The target is a protease from Pseudomonas.

Target sequence: MTPHTLSCKAALRLLATLTMFYGAMTMASSLRLADPSELVGHWQLQQAAQPGESCTLDLLQGSALGDGAECLSRWIGEAAVGWFPEPDGISITGREGSRVIFFSRQQEGLYEARLKSDGLIVLQRAAN

Starting nanobody, numbered sequentially rather than by an antibody scheme: EVQLVESGGGLVQAGGSLRLSCVASGINFDLLVMAWYRQPPGNERDWVATISRTHINYADSVKGRFTVSRDNAKNTLYLQMNSLEPEDTATYYCWDVVRNIWGQGTLVTVSS

A model of the two together, with the target as the first chain:
């Protein structure tokens, strides 16, 4: 007789709380957009089919692109102006505000996209 | 320390087949983004194929003849080369695109 004043109500509340936490964590984890501050910084672009084709790409606060925007623009054949996080990647936006290329998350700090030519490009954190 | 070692090269007659392997050591997780390249004698290194978790693409010159695959349990990347032509003669390299690490290469010679 080890459970003393712990009643069925306490056990039910504990189980409901755990279920709620698991459910909320799962839903939040699968539906939560990355905080832009987690992605801001220096990245490197690399074409897998051309080892000499690499550039820095800076993701800036306020959804702006810094260094490397012109390089990426040349690769995709249209202006790369801004960015925003999505649940499964990073969208790059053009002058009209719509997505011009999407970097799909492969793991933390590693993304990939495909050019119109079907060439693969890799986006990964640059060494600071 | 991460190393890539290619093997399976050799001499083969035109129309023949070879299977190349690239074994990664010092890696405990999936090969993420890998590529095959080749360097014909006296020429620049040419792209052959790229494989990621979700995509595979090939150079036009090898489409339909070459197939890239991998065995994640063995940390091994493969290149199956069929219908070989003398123009396929080259040293073949694997490249870990994410880590920027190259293997030392394996020579393939296709005789007519």
């Amino acid at each position: 007789m080890t459970p003393h004043t712990l009643s069925c109500k306490a056990a039910l509340r504990l189980l409901a709380t755990l279920t709620m936490f698991y459910g909320a964590m799962t839903m939040a984890s699968s539906l939560r957009l990355a905080d832009p501050s987690e992605l801001v910084g220096h990245w490197q672009l690399q074409q897998a089919a051309q080892p000499g084709e690499s550039c820095t790409l800076d993701l800036l606060q306020g959804s702006a692109l810094g260094d490397g925007a012109e390089c990426l623009s040349r690769w995709i054949g249209e202006a790369a102006v801004g960015w925003f996080p999505e649940p499964d990647g990073i969208s790059i936006t053009g002058r009209e505000g719509s997505r011009v290329i999407f970097f799909s998350r492969q793991q933390e700090g590693l993304y990939e996209a495909r050019l119109k030519s079907d060439g693969l490009i890799v986006l990964q954190r640059a060494a600071n | 320390e991460v190393q890539l070692v290619e093997s399976g090269g050799g001499l083969v007659q035109a129309g023949g087949s070879l299977r190349l392997s690239c074994v990664a050591s010092g890696i405990n997780f999936d090969l993420l983004v890998m590529a095959w390249y080749r360097q014909p004698p006296g020429n620049e290194r040419d792209w052959v194929a790229t494989i990621s978790r979700t995509h595979i693409n090939y150079a036009d010159s090898v489409k339909g003849r070459f197939t890239v695959s991998r065995d994640n349990a063995k940390n091994t990347l493969y290149l199956q080369m069929n219908s070989l032509e003398p123009e396929d003669t080259a040293t073949y390299y694997c490249w870990d695109v994410v880590r920027n690490i190259w293997g030392q290469g394996t020579l393939v010679t296709v005789s007519s």

All structures and binding effects described here were computed, not measured.

The first step, R53→L in CDR2, left predicted binding much weaker. The arginine had hydrogen-bonded to the backbone of the target's Q106, whereas leucine, with no side-chain donor, only grazed that residue. In this setting it apparently offered nothing in exchange for the bond. The starting design remained the template, the best design so far and the base for further edits.

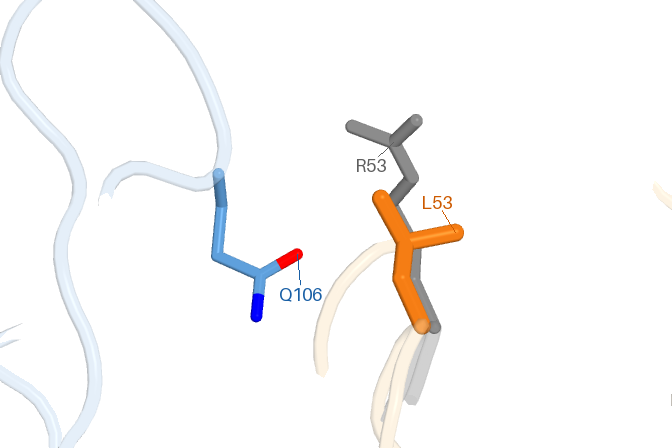
R53→L beside the target's Q106, with the old side chain gray, the new one orange and target residues blue. Throughout, dashed lines are the polar contacts of just the one model drawn; some don't hold up in repeat predictions, and the text doesn't count them.

V33→I in CDR1, T54→L in CDR2 and V97→T in CDR3 were together strongly disfavored by the calculation. Both valines had rested against the target's V122, and T54 had hydrogen-bonded to its E112, which a leucine side chain cannot do. The variant could not be placed reliably, so the contribution of each edit was unclear.

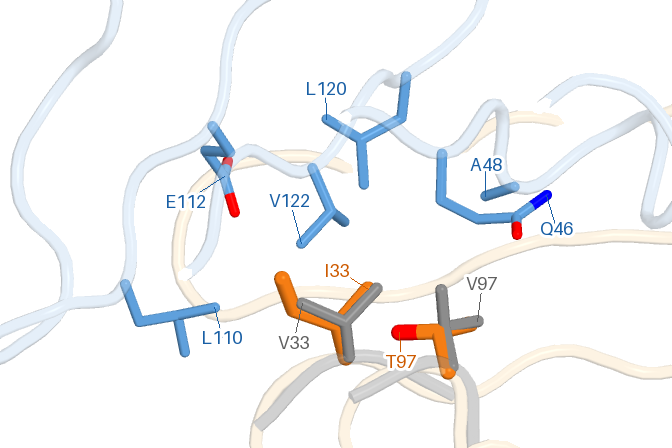
V33→I and V97→T overlaid on the template's pose, near target residues A48, E112 and V122.

With T50→S in CDR2, predicted binding was essentially unchanged. Threonine had packed against the target's A48 and L120, and serine, a methyl group smaller, only brushed them. Elsewhere, the binder's L31 settled against target Q107, while its L32 and V97 lost their packing on L110 and V122. The methyl seemed dispensable, but the template kept threonine.

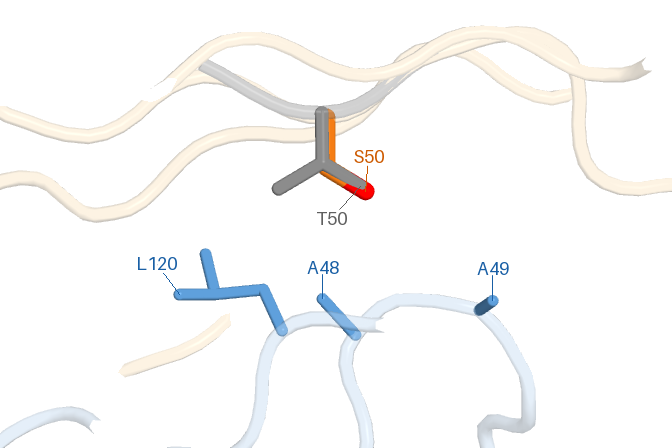
T50→S with the target's A48, A49 and L120.

The CDR2 edits S52→H, R53→K and T54→V brought a large predicted loss. They replaced both hydroxyls that had bonded to the target's E112, along with the arginine that reached Q106. No dependable pose emerged, though disruption of the bonds to the glutamate was a plausible cause.

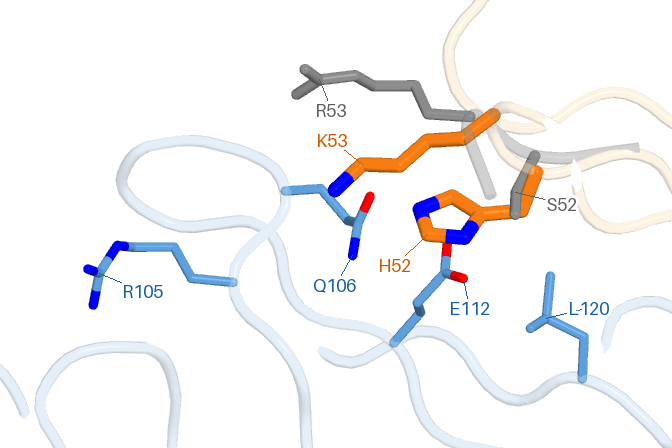
S52→H and R53→K superimposed on the template's pose, with target Q106, E112 and L120.

Predicted affinity was also far lower after S52→K, T54→V and V97→P, and the binding mode was uncertain. Lysine might in principle pair with the target's E112, but it is much longer than the serine that had bonded there. Valine removed the hydroxyl at 54, and proline constrained the backbone where V97 had met target V122. Any of these could have contributed.

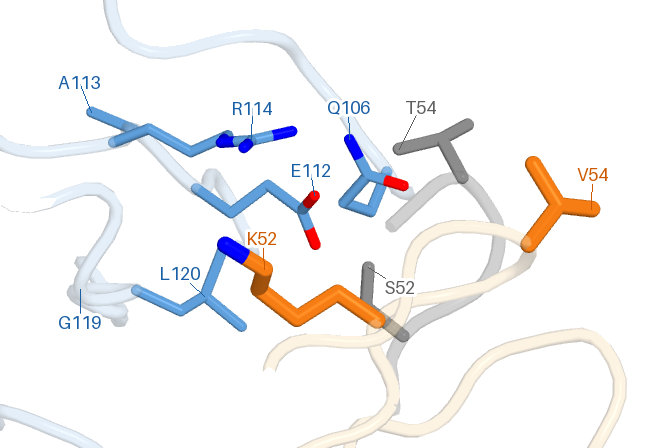
S52→K and T54→V set onto the template's pose, near the target's Q106, E112 and R114.

The next step, N57→D in CDR2, improved predicted binding. Asparagine had hydrogen-bonded to the backbone of the target's D118, while aspartate, similar in size but negatively charged, formed a salt bridge with its R114. That charge pairing probably drove the gain. Nearby, the binder's H55 switched its hydrogen bond from R114 to E112, and R53 gave up the backbone of Q106 while still bonding to that residue. This variant became the template.

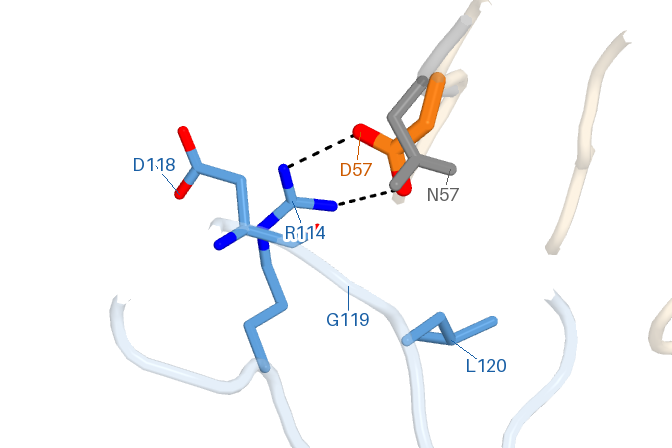
N57→D among the target's R114, D118 and L120.

Combining L32→V in CDR1 with R53→H and T54→N reduced predicted binding. Valine preserved the packing on the target's L110, but histidine made only glancing contact with Q106 in place of a hydrogen bond. Asparagine found no stable partner where threonine had bonded to E112, and the binder's H55 let go of that glutamate too. The weakened polar network was the likeliest explanation.

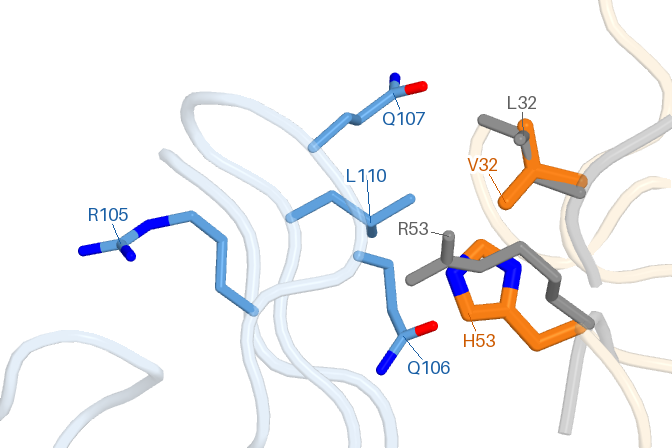
L32→V and R53→H beside target residues Q106, Q107 and L110.

The calculation likewise disfavored L32→F, T50→A and R53→E. Phenylalanine extended the packing from the target's L110 to Q107, but alanine nearly lost touch with A48. Glutamate gave up the bond to Q106 and put a negative charge near the target's E112, perhaps unfavorably. The binder's H55 lost its bond to E112, and new contacts from H55 to L120 and from D57 to D118 and L120 apparently did not compensate.

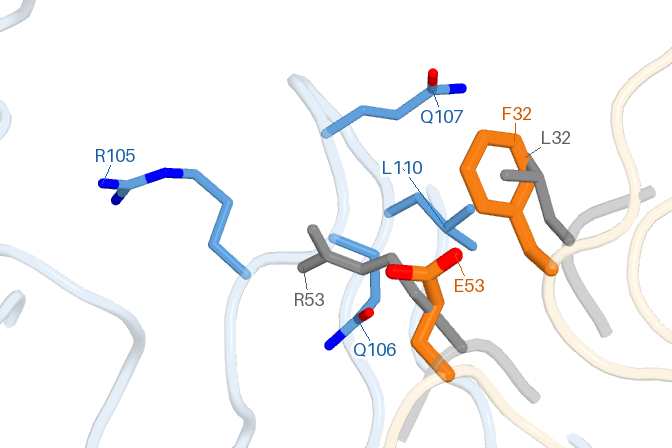
L32→F and R53→E with the target's Q106, Q107 and L110.

V98→L in CDR3 made predicted binding much weaker. Leucine kept the valine's packing on the target's L110 and its backbone hydrogen bond to Q124, and added packing against V122 and Q124. The binder's R53 regained the backbone of Q106, while H55 lost E112. These contacts did not readily explain so large a loss, which showed that extra packing need not be an advantage.

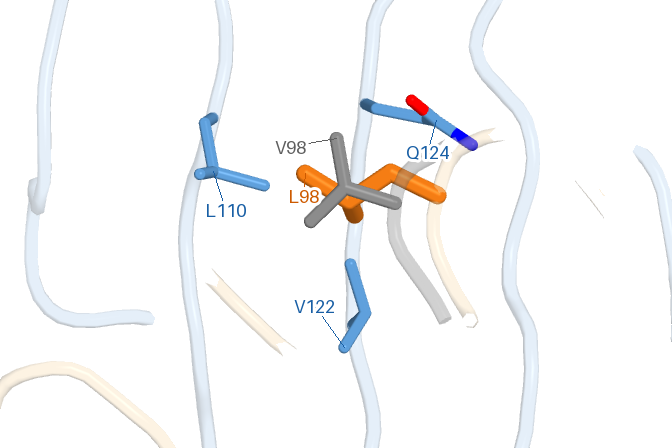
V98→L against the target's L110, V122 and Q124.

A large predicted loss followed D57→Y, and the binder could not be positioned with confidence. The edit removed the charge that had paired with the target's R114 and introduced a bulky ring. Since neutral asparagine had supported a pose in the starting design, size probably mattered as well as charge.

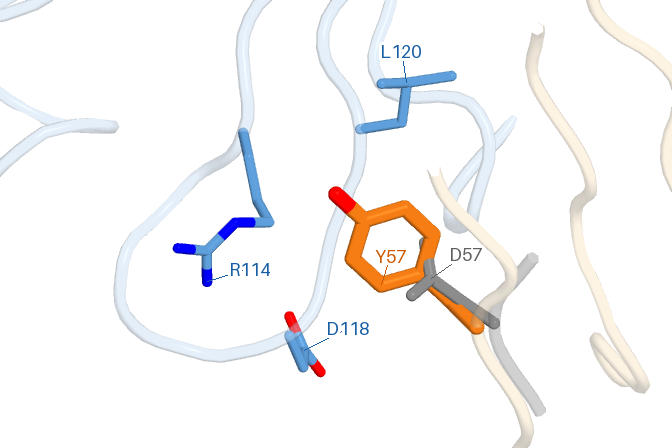
D57→Y near target residues R114, D118 and L120.

With R53→V, D57→A and V97→T, predicted affinity fell far below the template's. The side chains that had bonded to the target's Q106 and R114 were both gone, and a hydroxyl appeared where V97 had lain loosely by Q46, A48, V122 and Q124. Without a trustworthy pose, these effects could not be separated.

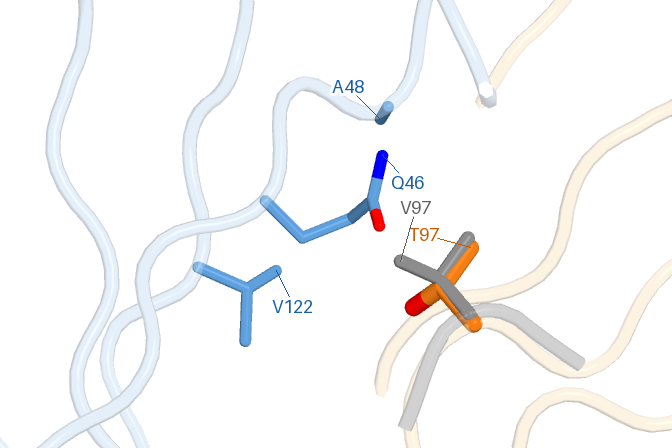
V97→T overlaid on the template's pose, with the target's Q46, A48 and V122.

On its own, V97→S sharply reduced predicted binding and left no reliable pose. The valine's light contacts with the target hardly accounted for this. Its branched, nonpolar side chain may have helped shape CDR3 or kept water away from the target's A48 and V122, roles that serine would fill poorly.

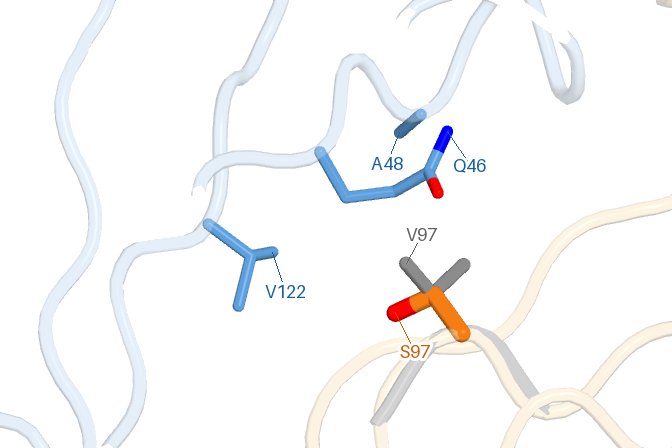
V97→S placed on the template's pose, beside target Q46, A48 and V122.

Predicted binding was weaker with the CDR1 edits L32→I and A35→V together with R53→N. Isoleucine packed on the target's Q107 as well as L110, and valine pressed against A48, which alanine had only skimmed. However, asparagine did not keep the bond to Q106, the binder's T50 lost its packing on A48, and H55 lost its bond to E112. These losses seemingly outweighed the added packing.

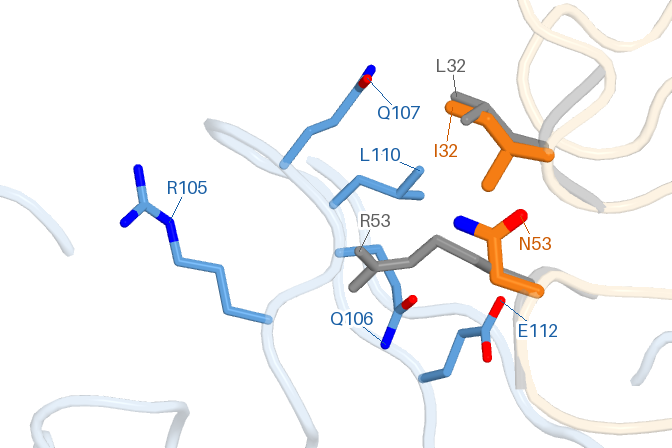
L32→I and R53→N near the target's Q106, Q107, L110 and E112.

V33→I, H55→Q and V97→Y produced a large predicted loss, with no well-defined complex. The edits enlarged both valines near the target's V122 and replaced the histidine that had bonded to E112 and leaned on R114. Crowding around V122 was one possible cause, though no edit was isolated.

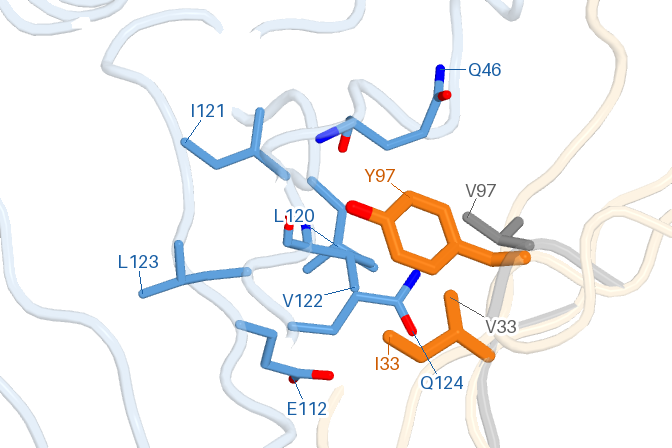
V97→Y and V33→I superimposed on the template's pose, with target Q46, L120, V122 and Q124.

The CDR2 combination R53→L, T54→S and H55→S gave a predicted gain. Leucine packed against the target's Q106 rather than bonding to it, and its backbone hydrogen-bonded to E112. S54 kept the threonine's bond to E112, while S55 bonded to R114 in place of the histidine's bond to E112. The binder's V97 now packed on Q46, although D57 came close to the like-charged target D118.

R53→L alone had been strongly disfavored in the starting design, so its effect evidently depended on its neighbors, which now included D57. The smaller serines may have let the loop seat differently, but no single edit could take the credit. All three were carried into the template.

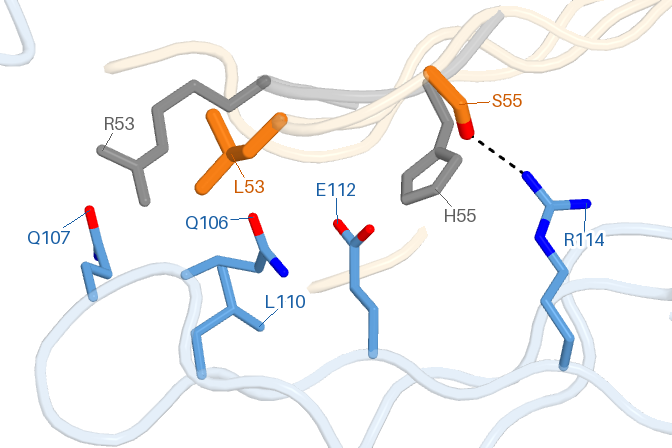
R53→L and H55→S, with the earlier binder laid onto the new pose, beside the target's Q106, E112 and R114.

S52→I was heavily disfavored by the calculation and yielded no credible pose. Serine had hydrogen-bonded to the target's E112, whereas isoleucine offered that carboxylate only hydrocarbon bulk. Together with the earlier histidine and lysine variants, this suggested that the position needed a small hydrogen-bond donor.

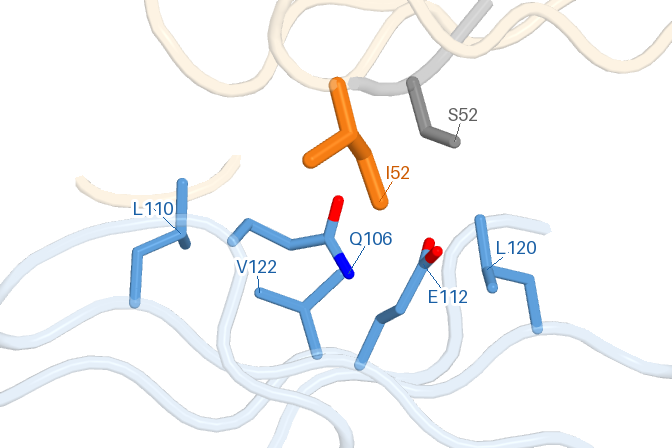
S52→I among the target's L110, E112, L120 and V122.

The best design overall carried R53→L, T54→S, H55→S and N57→D. Its predicted binding was much stronger than the starting design's, and its interface was modelled with confidence.

Final sequence: EVQLVESGGGLVQAGGSLRLSCVASGINFDLLVMAWYRQPPGNERDWVATISLSSIDYADSVKGRFTVSRDNAKNTLYLQMNSLEPEDTATYYCWDVVRNIWGQGTLVTVSS

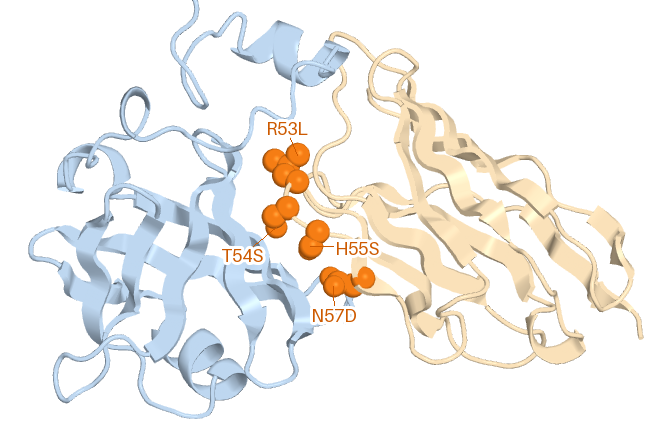
The whole final complex, with the target pale blue, the binder pale orange and side chains that differ from the start as orange spheres.

Against this target, the predictions favored a CDR2 of short polar side chains matched to the target's E112 and R114. E112 was served by hydroxyls at binder positions 52 and 54 and by the backbone of 53, and R114 by serine at 55 and aspartate at 57. Leucine at 53, packed on Q106, was favored only in the company of S54, S55 and D57.

Moderately sized nonpolar side chains were favored along the target's strands, with the binder's L32 and V98 on L110, V33 on V122 and V97 by Q46. Position 50, beside target A48, tolerated threonine or serine. The target's A48–P51 loop was held in the model by binder aromatics that were never varied: Y37 hydrogen-bonded to its backbone, while W47, W95 and W102 packed against it.

The predictions argued against bulk at 52 or 57, serine at 97 and leucine at 98. Every variant lacking a hydroxyl at 54 or valine at 33 was also disfavored, although those edits were only tested in combinations.